Changing a nanobody one residue at a time against a DUF1670 protein

The target was a DUF1670 domain-containing protein from Methanomicrobiales, possibly a single domain of it, with this sequence: MHATLATTLRNRYSAGLPQARTTIYAGSPVNYRSFPMIMTPPIKEDQLAEILLRSDGVLTRARMINASLRLLGINCSELDTLAGAGSVQLASVQEMSRSKNRSDLRTALTRFRMTVMTLRDAYRDILVREDLPGETAQGVLSVAQSLDVTAVKAAIA

The starting binder was a nanobody of 126 residues: QVQLVESGGGLVQAGDSLRLSCAASGRISSNDAMGWFRQALGKEREFVAVIYIGSDVTYYTDSVKGRFTISRDNAKNTVYLQMNSLKPEDTAVYYCARSGSRRLRSGIYSSSYDYWGQGTQVTVSS

Here is the predicted structure of the unmutated complex.
């Protein structure tokens, strides 16, 4: 899944996107940069591939930490739903990468970013509410930090 | 500043449908969650459903999965709870809730929500 998804997207994204002239080059106007991050410049091919690979890995780790939390008796139903939604939305990002309409791709990325942020915050809530063993607490914190990085990268892509 | 007003409750028979509405008077941010909770007589308030506004992700308590659908009208500050195949066990006062400007925590806990409506009674007879 992981490698196949990234390879497929890179191929289709390259084939379906206009040349570099649709990419906002370094030094974009201040107004563009001061506009909300949701209105970012066109996404470069290598940045999108990196986001897809990293995001899939983080969601896999999230599902693994959920298994550990379940062994401790913690209800992970909401966390599982958010992680699953993240995977579906990531697949939508891949599908929208074939679109010439960058608004569709940006919308898919925004939904994904918001899901990742919600999942991050749900893990942080568990760290506050639950008295976790040290190793499990470290795992939850690590996943939350990785989700935070993922959200930042999805916002600038 | 945020006001939430529920409507659409009533008395129905088992198997019937109802649609609850929650009109918000203030702006709803993409960082917000909107939830439905219910409280039956003599019981604690319990989570029913949540929609995370920016992601459109929804989540439901097990007893209503497949029967209830939470949705939002993007053109309005209104959230809906479509309740199908109603059972007597669904009888309760239903509350709409909204997370504030705070970072959202888990959406299944009432403590994650800063704003609450007054509630609307749903009664399902046999």
């Amino acid at each position: 899944m992981h490698a196949t998804l990234a390879t497929t997207l890179r191929n289709r994204y390259s084939a379906g996107l206009p040349q570099a002239r649709t990419t906002i080059y370094a030094g974009s106007p201040v107004n563009y940069r001061s506009f909300p991050m949701i209105m970012t410049p066109p996404i470069k091919e290598d940045q999108l591939a990196e986001i897809l690979l990293r995001s899939d890995g983080v969601l896999t780790r999230a599902r693994m930490i959920n298994a550990s939390l379940r062994l401790l008796g913690i209800n992970c139903s909401e966390l599982d739903t958010l992680a699953g939604a993240g995977s579906v939305q990531l697949a939508s990002v891949q599908e929208m990468s074939r679109s010439k309409n960058r608004s569709d791709l940006r919308t898919a990325l925004t939904r994904f970013r918001m899901t990742v942020m919600t999942l991050r915050d749900a893990y942080r809530d568990i760290l506050v509410r639950e008295d976790l063993p040290g190793e499990t607490a470290q795992g939850v914190l690590s996943v939350a930090q990785s989700l935070d990085v993922t959200a930042v990268k999805a916002a600038i892509a | 500043q945020v006001q939430l007003v529920e409507s659409g409750g009533g008395l129905v028979q088992a198997g019937d449908s109802l649609r609850l509405s929650c009109a918000a008077s203030g702006r709803i941010s993409s960082n917000d969650a909107m939830g439905w909770f219910r409280q039956a007589l003599g019981k604690e308030r319990e989570f029913v459903a949540v929609i995370y506004i920016g992601s459109d992700v929804t989540y439901y308590t097990d007893s209503v999965k497949g029967r209830f659908t939470i949705s939002r009208d993007n053109a309005k500050n209104t959230v809906y709870l479509q309740m199908n195949s109603l059972k007597p066990e669904d009888t309760a006062v239903y509350y709409c809730a909204r997370s504030g400007s705070r970072r959202l925590r888990s959406g299944i806990y009432s403590s994650s929500y800063d704003y609450w409506g007054q509630g609307t009674q749903v009664t399902v007879s046999s």

Residues are numbered sequentially along each chain, with no antibody numbering scheme. Nothing here was measured in a laboratory: every structure and every outcome is a computed prediction.

The site lay on the target's helices. One part included Ser77, Glu78, Thr81, Leu82, Ala85 and Gln89, and another ran from Arg111 through Met114, Thr115 and Thr118 to Asp121, Asp125, Ile126, Val128 and Arg129. It thus offered a mix of nonpolar surface, hydrogen-bonding groups and charges of both signs. The starting nanobody met it with two loops, CDR2 and CDR3. Each mutant was made from the best design so far and compared with it.

The first mutant, S29F, was predicted to be very harmful. The binder's Ser29, in CDR1, had no steady contact with the target, yet with phenylalanine there the nanobody could no longer be placed reliably. The contacts did not explain this. A large ring in place of a small polar side chain may have disturbed the loop itself.

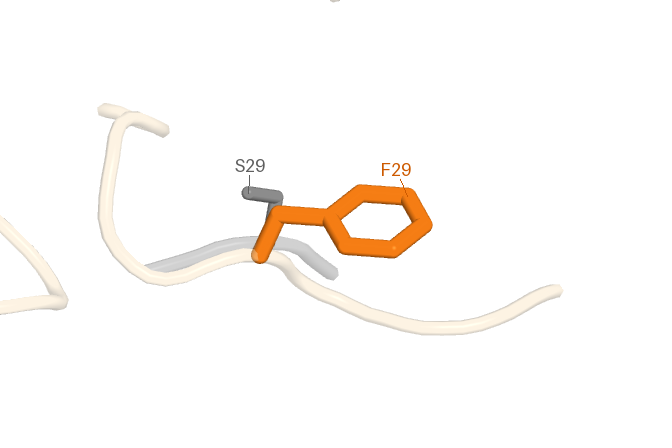
The S29F change on the earlier design's pose, with the old side chain in gray and the new one in orange; target residues are blue in these close-ups, but none is near enough to be drawn here. These views use one predicted model apiece and draw its polar contacts as dashes; only those that persist from model to model count as bonds in the text.

With Y109N, computed binding went down sharply. The binder's Tyr109, in CDR3, had rested against the target's Arg129, a common pairing in which an aromatic ring lies along an arginine side chain. Asparagine is shorter and has no ring. The mutant had no dependable pose, however, so it was unclear whether the trouble lay in that contact or in the shape of the loop.

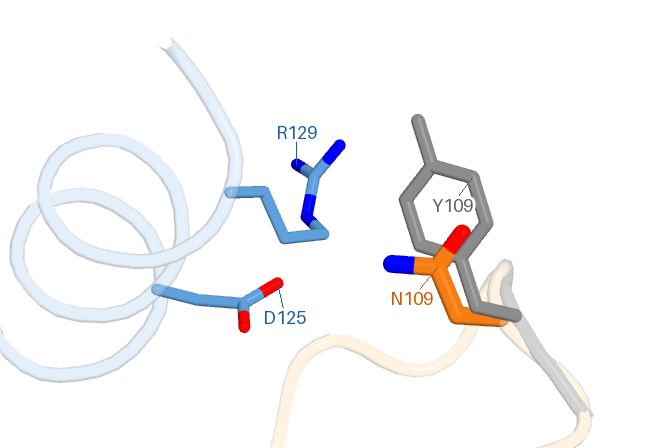
Y109N on the earlier design's pose, with the target's Asp125 and Arg129.

G54D was predicted to do serious harm. The binder's Gly54, in CDR2, had only grazed the target's Arg111 and Met114, and the aspartate version found no convincing placement. An acid near an arginine can look attractive, but glycine takes almost no room and allows backbone angles that other residues resist. The loop probably relied on one of those properties.

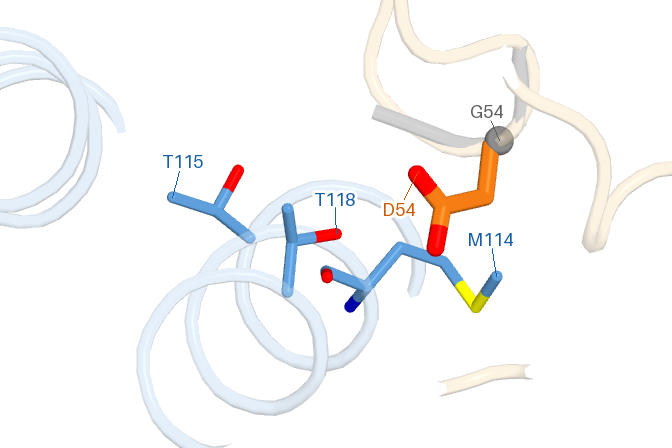
G54D on the earlier design's pose, beside the target's Met114, Thr115 and Thr118.

Computed binding fell steeply for Y52E. The binder's Tyr52, in CDR2, had done two jobs, hydrogen bonding to the target's Glu78 and packing against Leu82 and Thr118. With glutamate the model could not settle on a complex. The likely reason was that the change removed the ring from a partly nonpolar patch and put a negative charge near Glu78, which is itself negative.

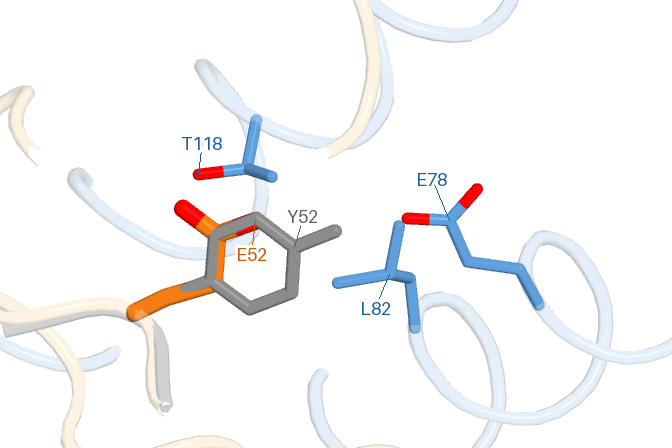
Y52E on the earlier design's pose, among the target's Glu78, Leu82 and Thr118.

The mutant Y109M was predicted to be strongly harmful. Methionine kept a sizeable nonpolar side chain where the binder's tyrosine had leaned on the target's Arg129, but it gave no trustworthy pose. Flexible, greasy bulk was apparently no substitute in this version of CDR3.

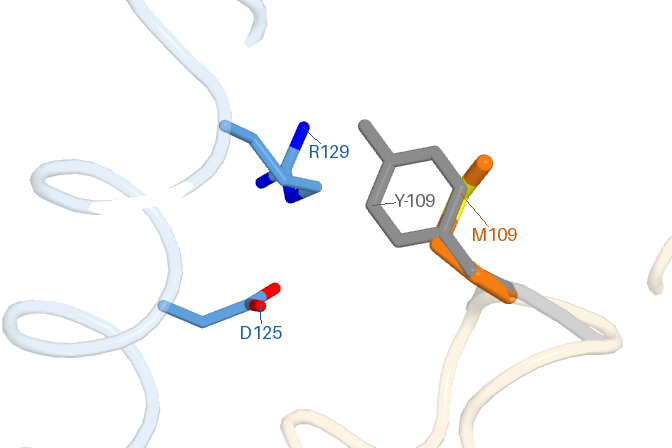
Y109M on the earlier design's pose, near the target's Asp125 and Arg129.

For Y109F, computed binding went down by a wide margin. Phenylalanine differs from tyrosine only in lacking the hydroxyl, so it could in principle have covered the target's Arg129 in the same way. Even so, the placement became uncertain. The binder's Tyr109 had shown no hydrogen bond to the target, and its contacts left so large a loss unexplained.

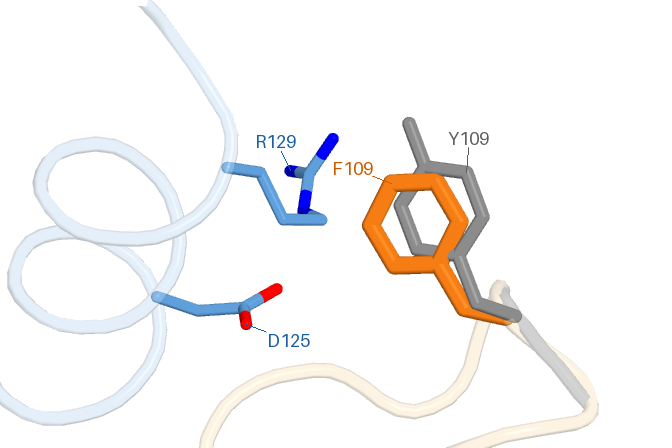
Y109F on the earlier design's pose, with Asp125 and Arg129 of the target.

V57Q was predicted to be highly harmful. The binder's Val57, in CDR2, had nestled against the target's Ala85 and Thr115, and no reliable complex emerged with glutamine. Valine is compact and nonpolar, which suits close packing against small side chains. A longer residue ending in an amide may have lacked both room and hydrogen-bonding partners there.

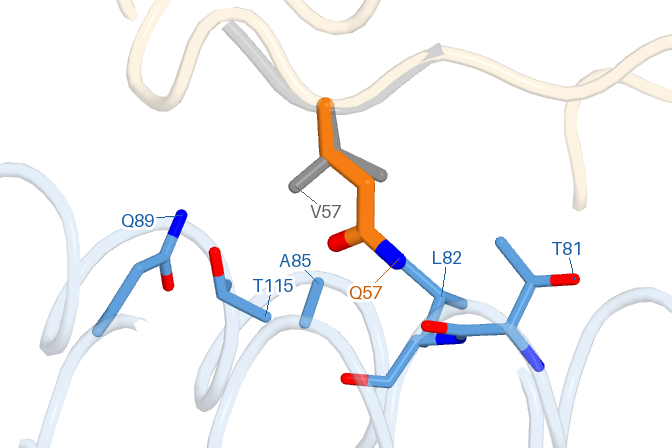
V57Q on the earlier design's pose, facing the target's Thr81, Leu82, Ala85, Gln89 and Thr115.

A charge reversal, R105E, sent computed binding far down. The binder's Arg105, in CDR3, had formed a salt bridge with the target's Asp125, whereas the glutamate mutant had no well-defined pose. With the target's Asp121 also nearby, the plausible cause was repulsion from an acidic stretch of helix.

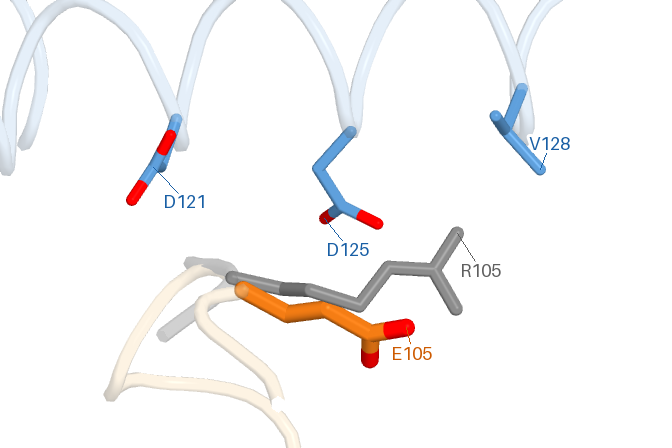
R105E on the earlier design's pose, beside the target's Asp121, Asp125 and Val128.

S106N was predicted to be harmful, though less severely than the preceding changes. The binder's Ser106, in CDR3, had hydrogen bonded to the target's Glu78. Asparagine can donate hydrogen bonds too, but its modelled placement was doubtful. Its larger amide perhaps could not reproduce the geometry of serine's short hydroxyl.

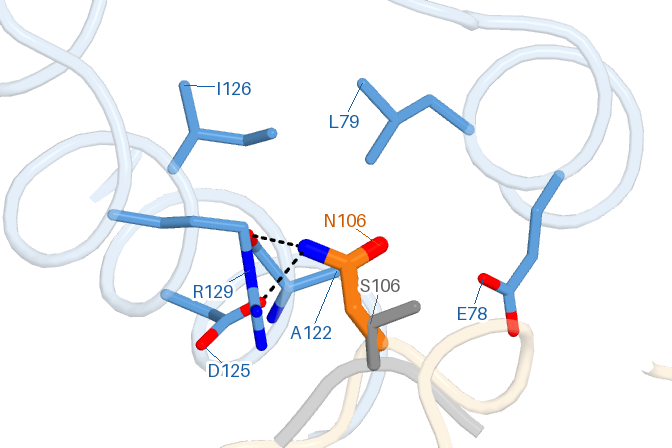
S106N with nearby target residues, including Glu78, Asp125, Ile126 and Arg129.

Computed binding dropped heavily with Y109G. Glycine left no side chain to meet the target's Arg129, and the nanobody again lacked a credible pose. Glycine also loosens a backbone, so added freedom in CDR3 could have contributed. At this point the starting design was still the best design so far.

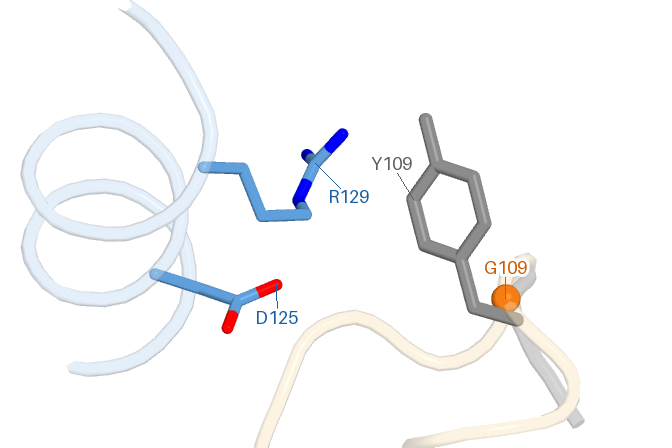
Y109G on the earlier design's pose, opposite the target's Asp125 and Arg129.

The change I108A was predicted to be helpful. The binder's Ile108, in CDR3, had pressed against the target's Glu78, while alanine only brushed it. Elsewhere in the binder, the backbone of Ser106 gained a hydrogen bond to the target's Asp125, and Tyr59 lost its hydrogen bond to the target's Ser77. A bulky hydrocarbon is a poor neighbor for a carboxylate, and trimming it may have let the loop seat itself better. This mutant became the best design so far.

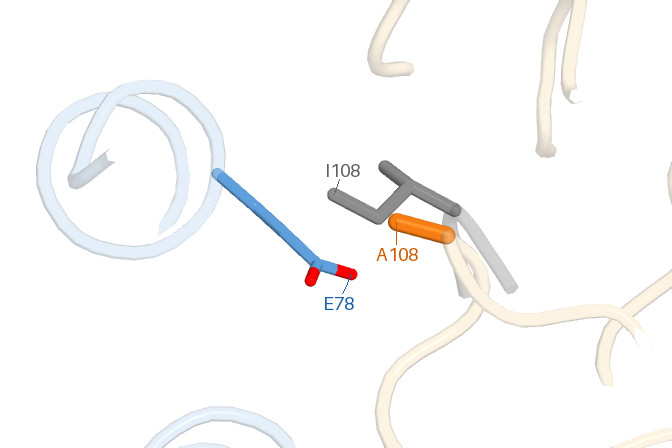
I108A next to the target's Glu78.

Made on that background, Y109P was predicted to be harmless, with computed binding about the same. Proline made only glancing contact with the target's Arg129, where the binder's tyrosine had packed against it, so the ring contact was evidently dispensable here. Proline restricts the backbone and may have held a loop shape that the other replacements did not. The neighboring Ala108 could equally have made the position more forgiving, since those replacements were all tested beside isoleucine. With no gain, Tyr109 was kept.

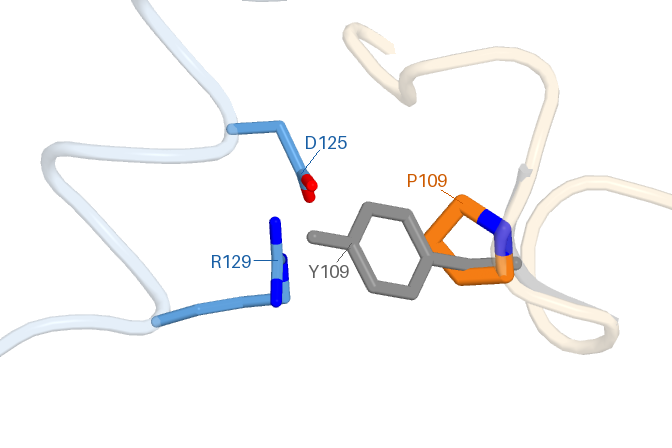
Y109P with the target's Asp125 and Arg129, the old binder laid onto the new pose.

Y59R brought computed binding down a long way. The binder's Tyr59, in CDR2, had lain across the target's Ser77, Glu78 and Thr81, and the arginine mutant could not be positioned with any certainty. A positive charge near Glu78 might have seemed favorable, but it apparently could not make up for the broad, rigid face of the ring.

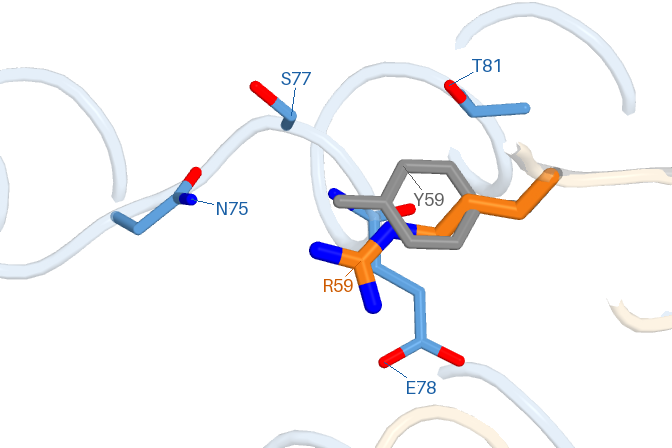
Y59R on the earlier design's pose, by the target's Asn75, Ser77, Glu78 and Thr81.

With S55A, computed binding went up. Like the serine before it, the binder's Ala55, in CDR2, hydrogen bonded through its backbone to the target's Gln89 and packed against Met114 and Thr115. The pose shifted, and the binder's Asp56 now packed against the target's Arg111. The serine hydroxyl had shown no hydrogen bond of its own to the target, so removing it plausibly spared the cost of burying a polar group beside methionine. The best design so far now carried I108A/S55A.

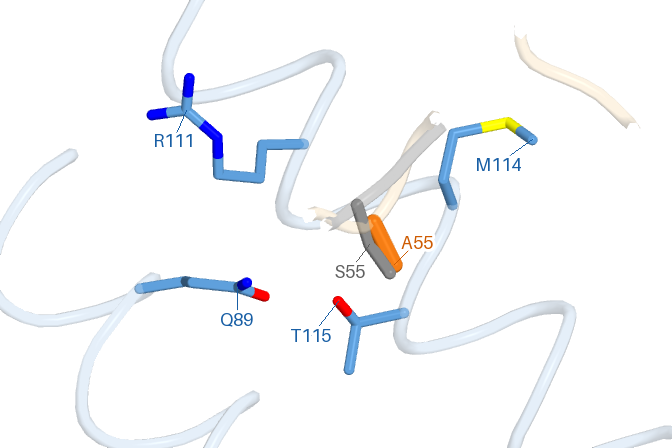
S55A among the target's Gln89, Arg111, Met114 and Thr115.

N31Y was predicted to be harmless but brought no benefit. The binder's Asn31, in CDR1, had just reached the target's Met114, and tyrosine packed properly against it as the pose moved. Aromatic rings generally pair well with methionine, yet a fuller contact at this edge of the interface did not make a better design. The change was not carried forward.

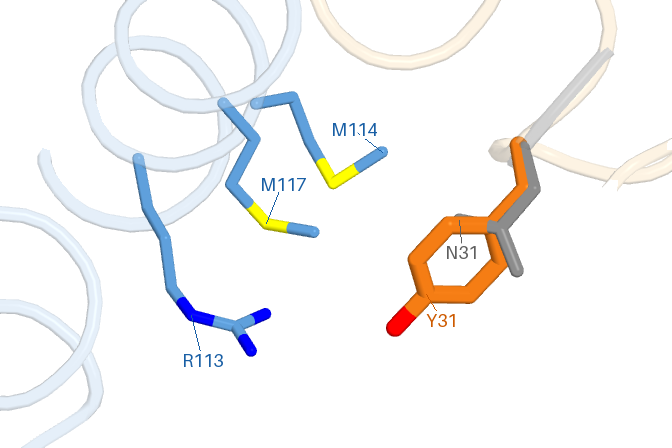
N31Y with the target's Arg113, Met114 and Met117, the old binder laid onto the new pose.

Computed binding held roughly steady with R105Y. In the best design so far, the binder's Arg105 no longer made its original salt bridge and only skimmed the target's Asp121 and Asp125. Tyrosine lay against Asp125, in a shifted pose. Taken with the glutamate result, this suggested that avoiding a negative charge mattered more here than supplying a positive one, although the two mutants had different backgrounds. Arg105 stayed.

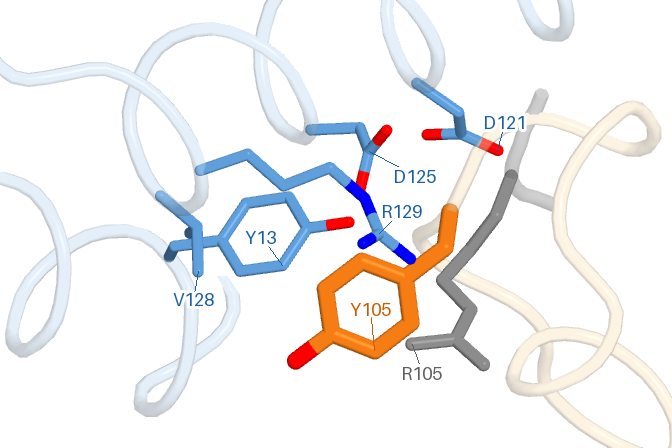
R105Y near the target's Tyr13, Asp121, Asp125, Val128 and Arg129.

The mutant S111E was predicted to be helpful. The binder's Ser111, in CDR3, had by then formed a hydrogen bond with the target's Arg129, and glutamate turned it into a salt bridge. The pose shifted as well, bringing the binder's Leu104 against the target's Asp125 and Val128, and the binder's Arg105 against the target's Asp121. Pairing an acid with that arginine probably helped anchor the loop along the helix. The change was kept.

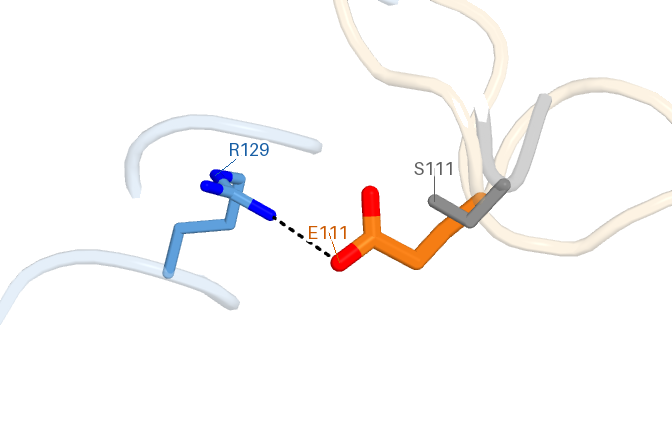
S111E with the target's Arg129.

The best design overall therefore carried S55A/I108A/S111E. Its computed binding was far above that of the start, and its interface was predicted with confidence. Its sequence was: QVQLVESGGGLVQAGDSLRLSCAASGRISSNDAMGWFRQALGKEREFVAVIYIGADVTYYTDSVKGRFTISRDNAKNTVYLQMNSLKPEDTAVYYCARSGSRRLRSGAYSESYDYWGQGTQVTVSS

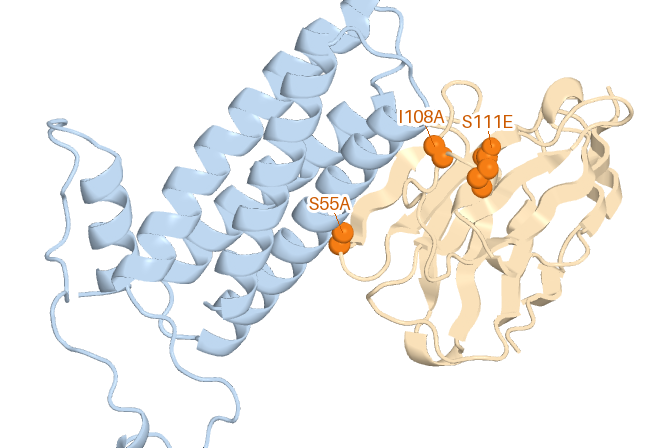
The whole final complex, with the target in pale blue, the binder in pale orange and the side chains that differ from the start as orange spheres.

What, then, did this target want from a binder? In CDR2, the predictions favored tyrosines at positions 52 and 59. In the final model both hydrogen bonded to the target's Glu78, with Tyr52 covering the target's Leu82 and Thr118, and Tyr59 lying along its Ser77 and Thr81 and again hydrogen bonding to Ser77. Between them, small residues were favored: glycine at 54, alanine at 55 against the target's Met114 and Thr115, and valine at 57 against its Ala85. The binder's Asp56, never varied, held a salt bridge to the target's Arg111.

In CDR3, the predictions favored serine at 106, which linked the target's Glu78 and Asp125, a small alanine at 108, and glutamate at 111 to pair with the target's Arg129. The binder's Leu104, also never varied, added packing on the target's Asp125 and Val128. Position 105 accepted arginine or tyrosine. At position 109 tyrosine was the safer choice, matched only by proline, which was tested beside Ala108.

The predictions argued against acids at binder positions 52 and 105, which face acidic target residues, against larger side chains at 54, 57 and 106, and against trading the ring at 59 for a positive charge. Extra aromatic bulk in CDR1 was neutral at best. What they rewarded was keeping the CDR2 tyrosines, trimming side chains that seemed ill matched to their neighbors, and placing an opposite charge where a hydrogen bond already reached a charged target residue.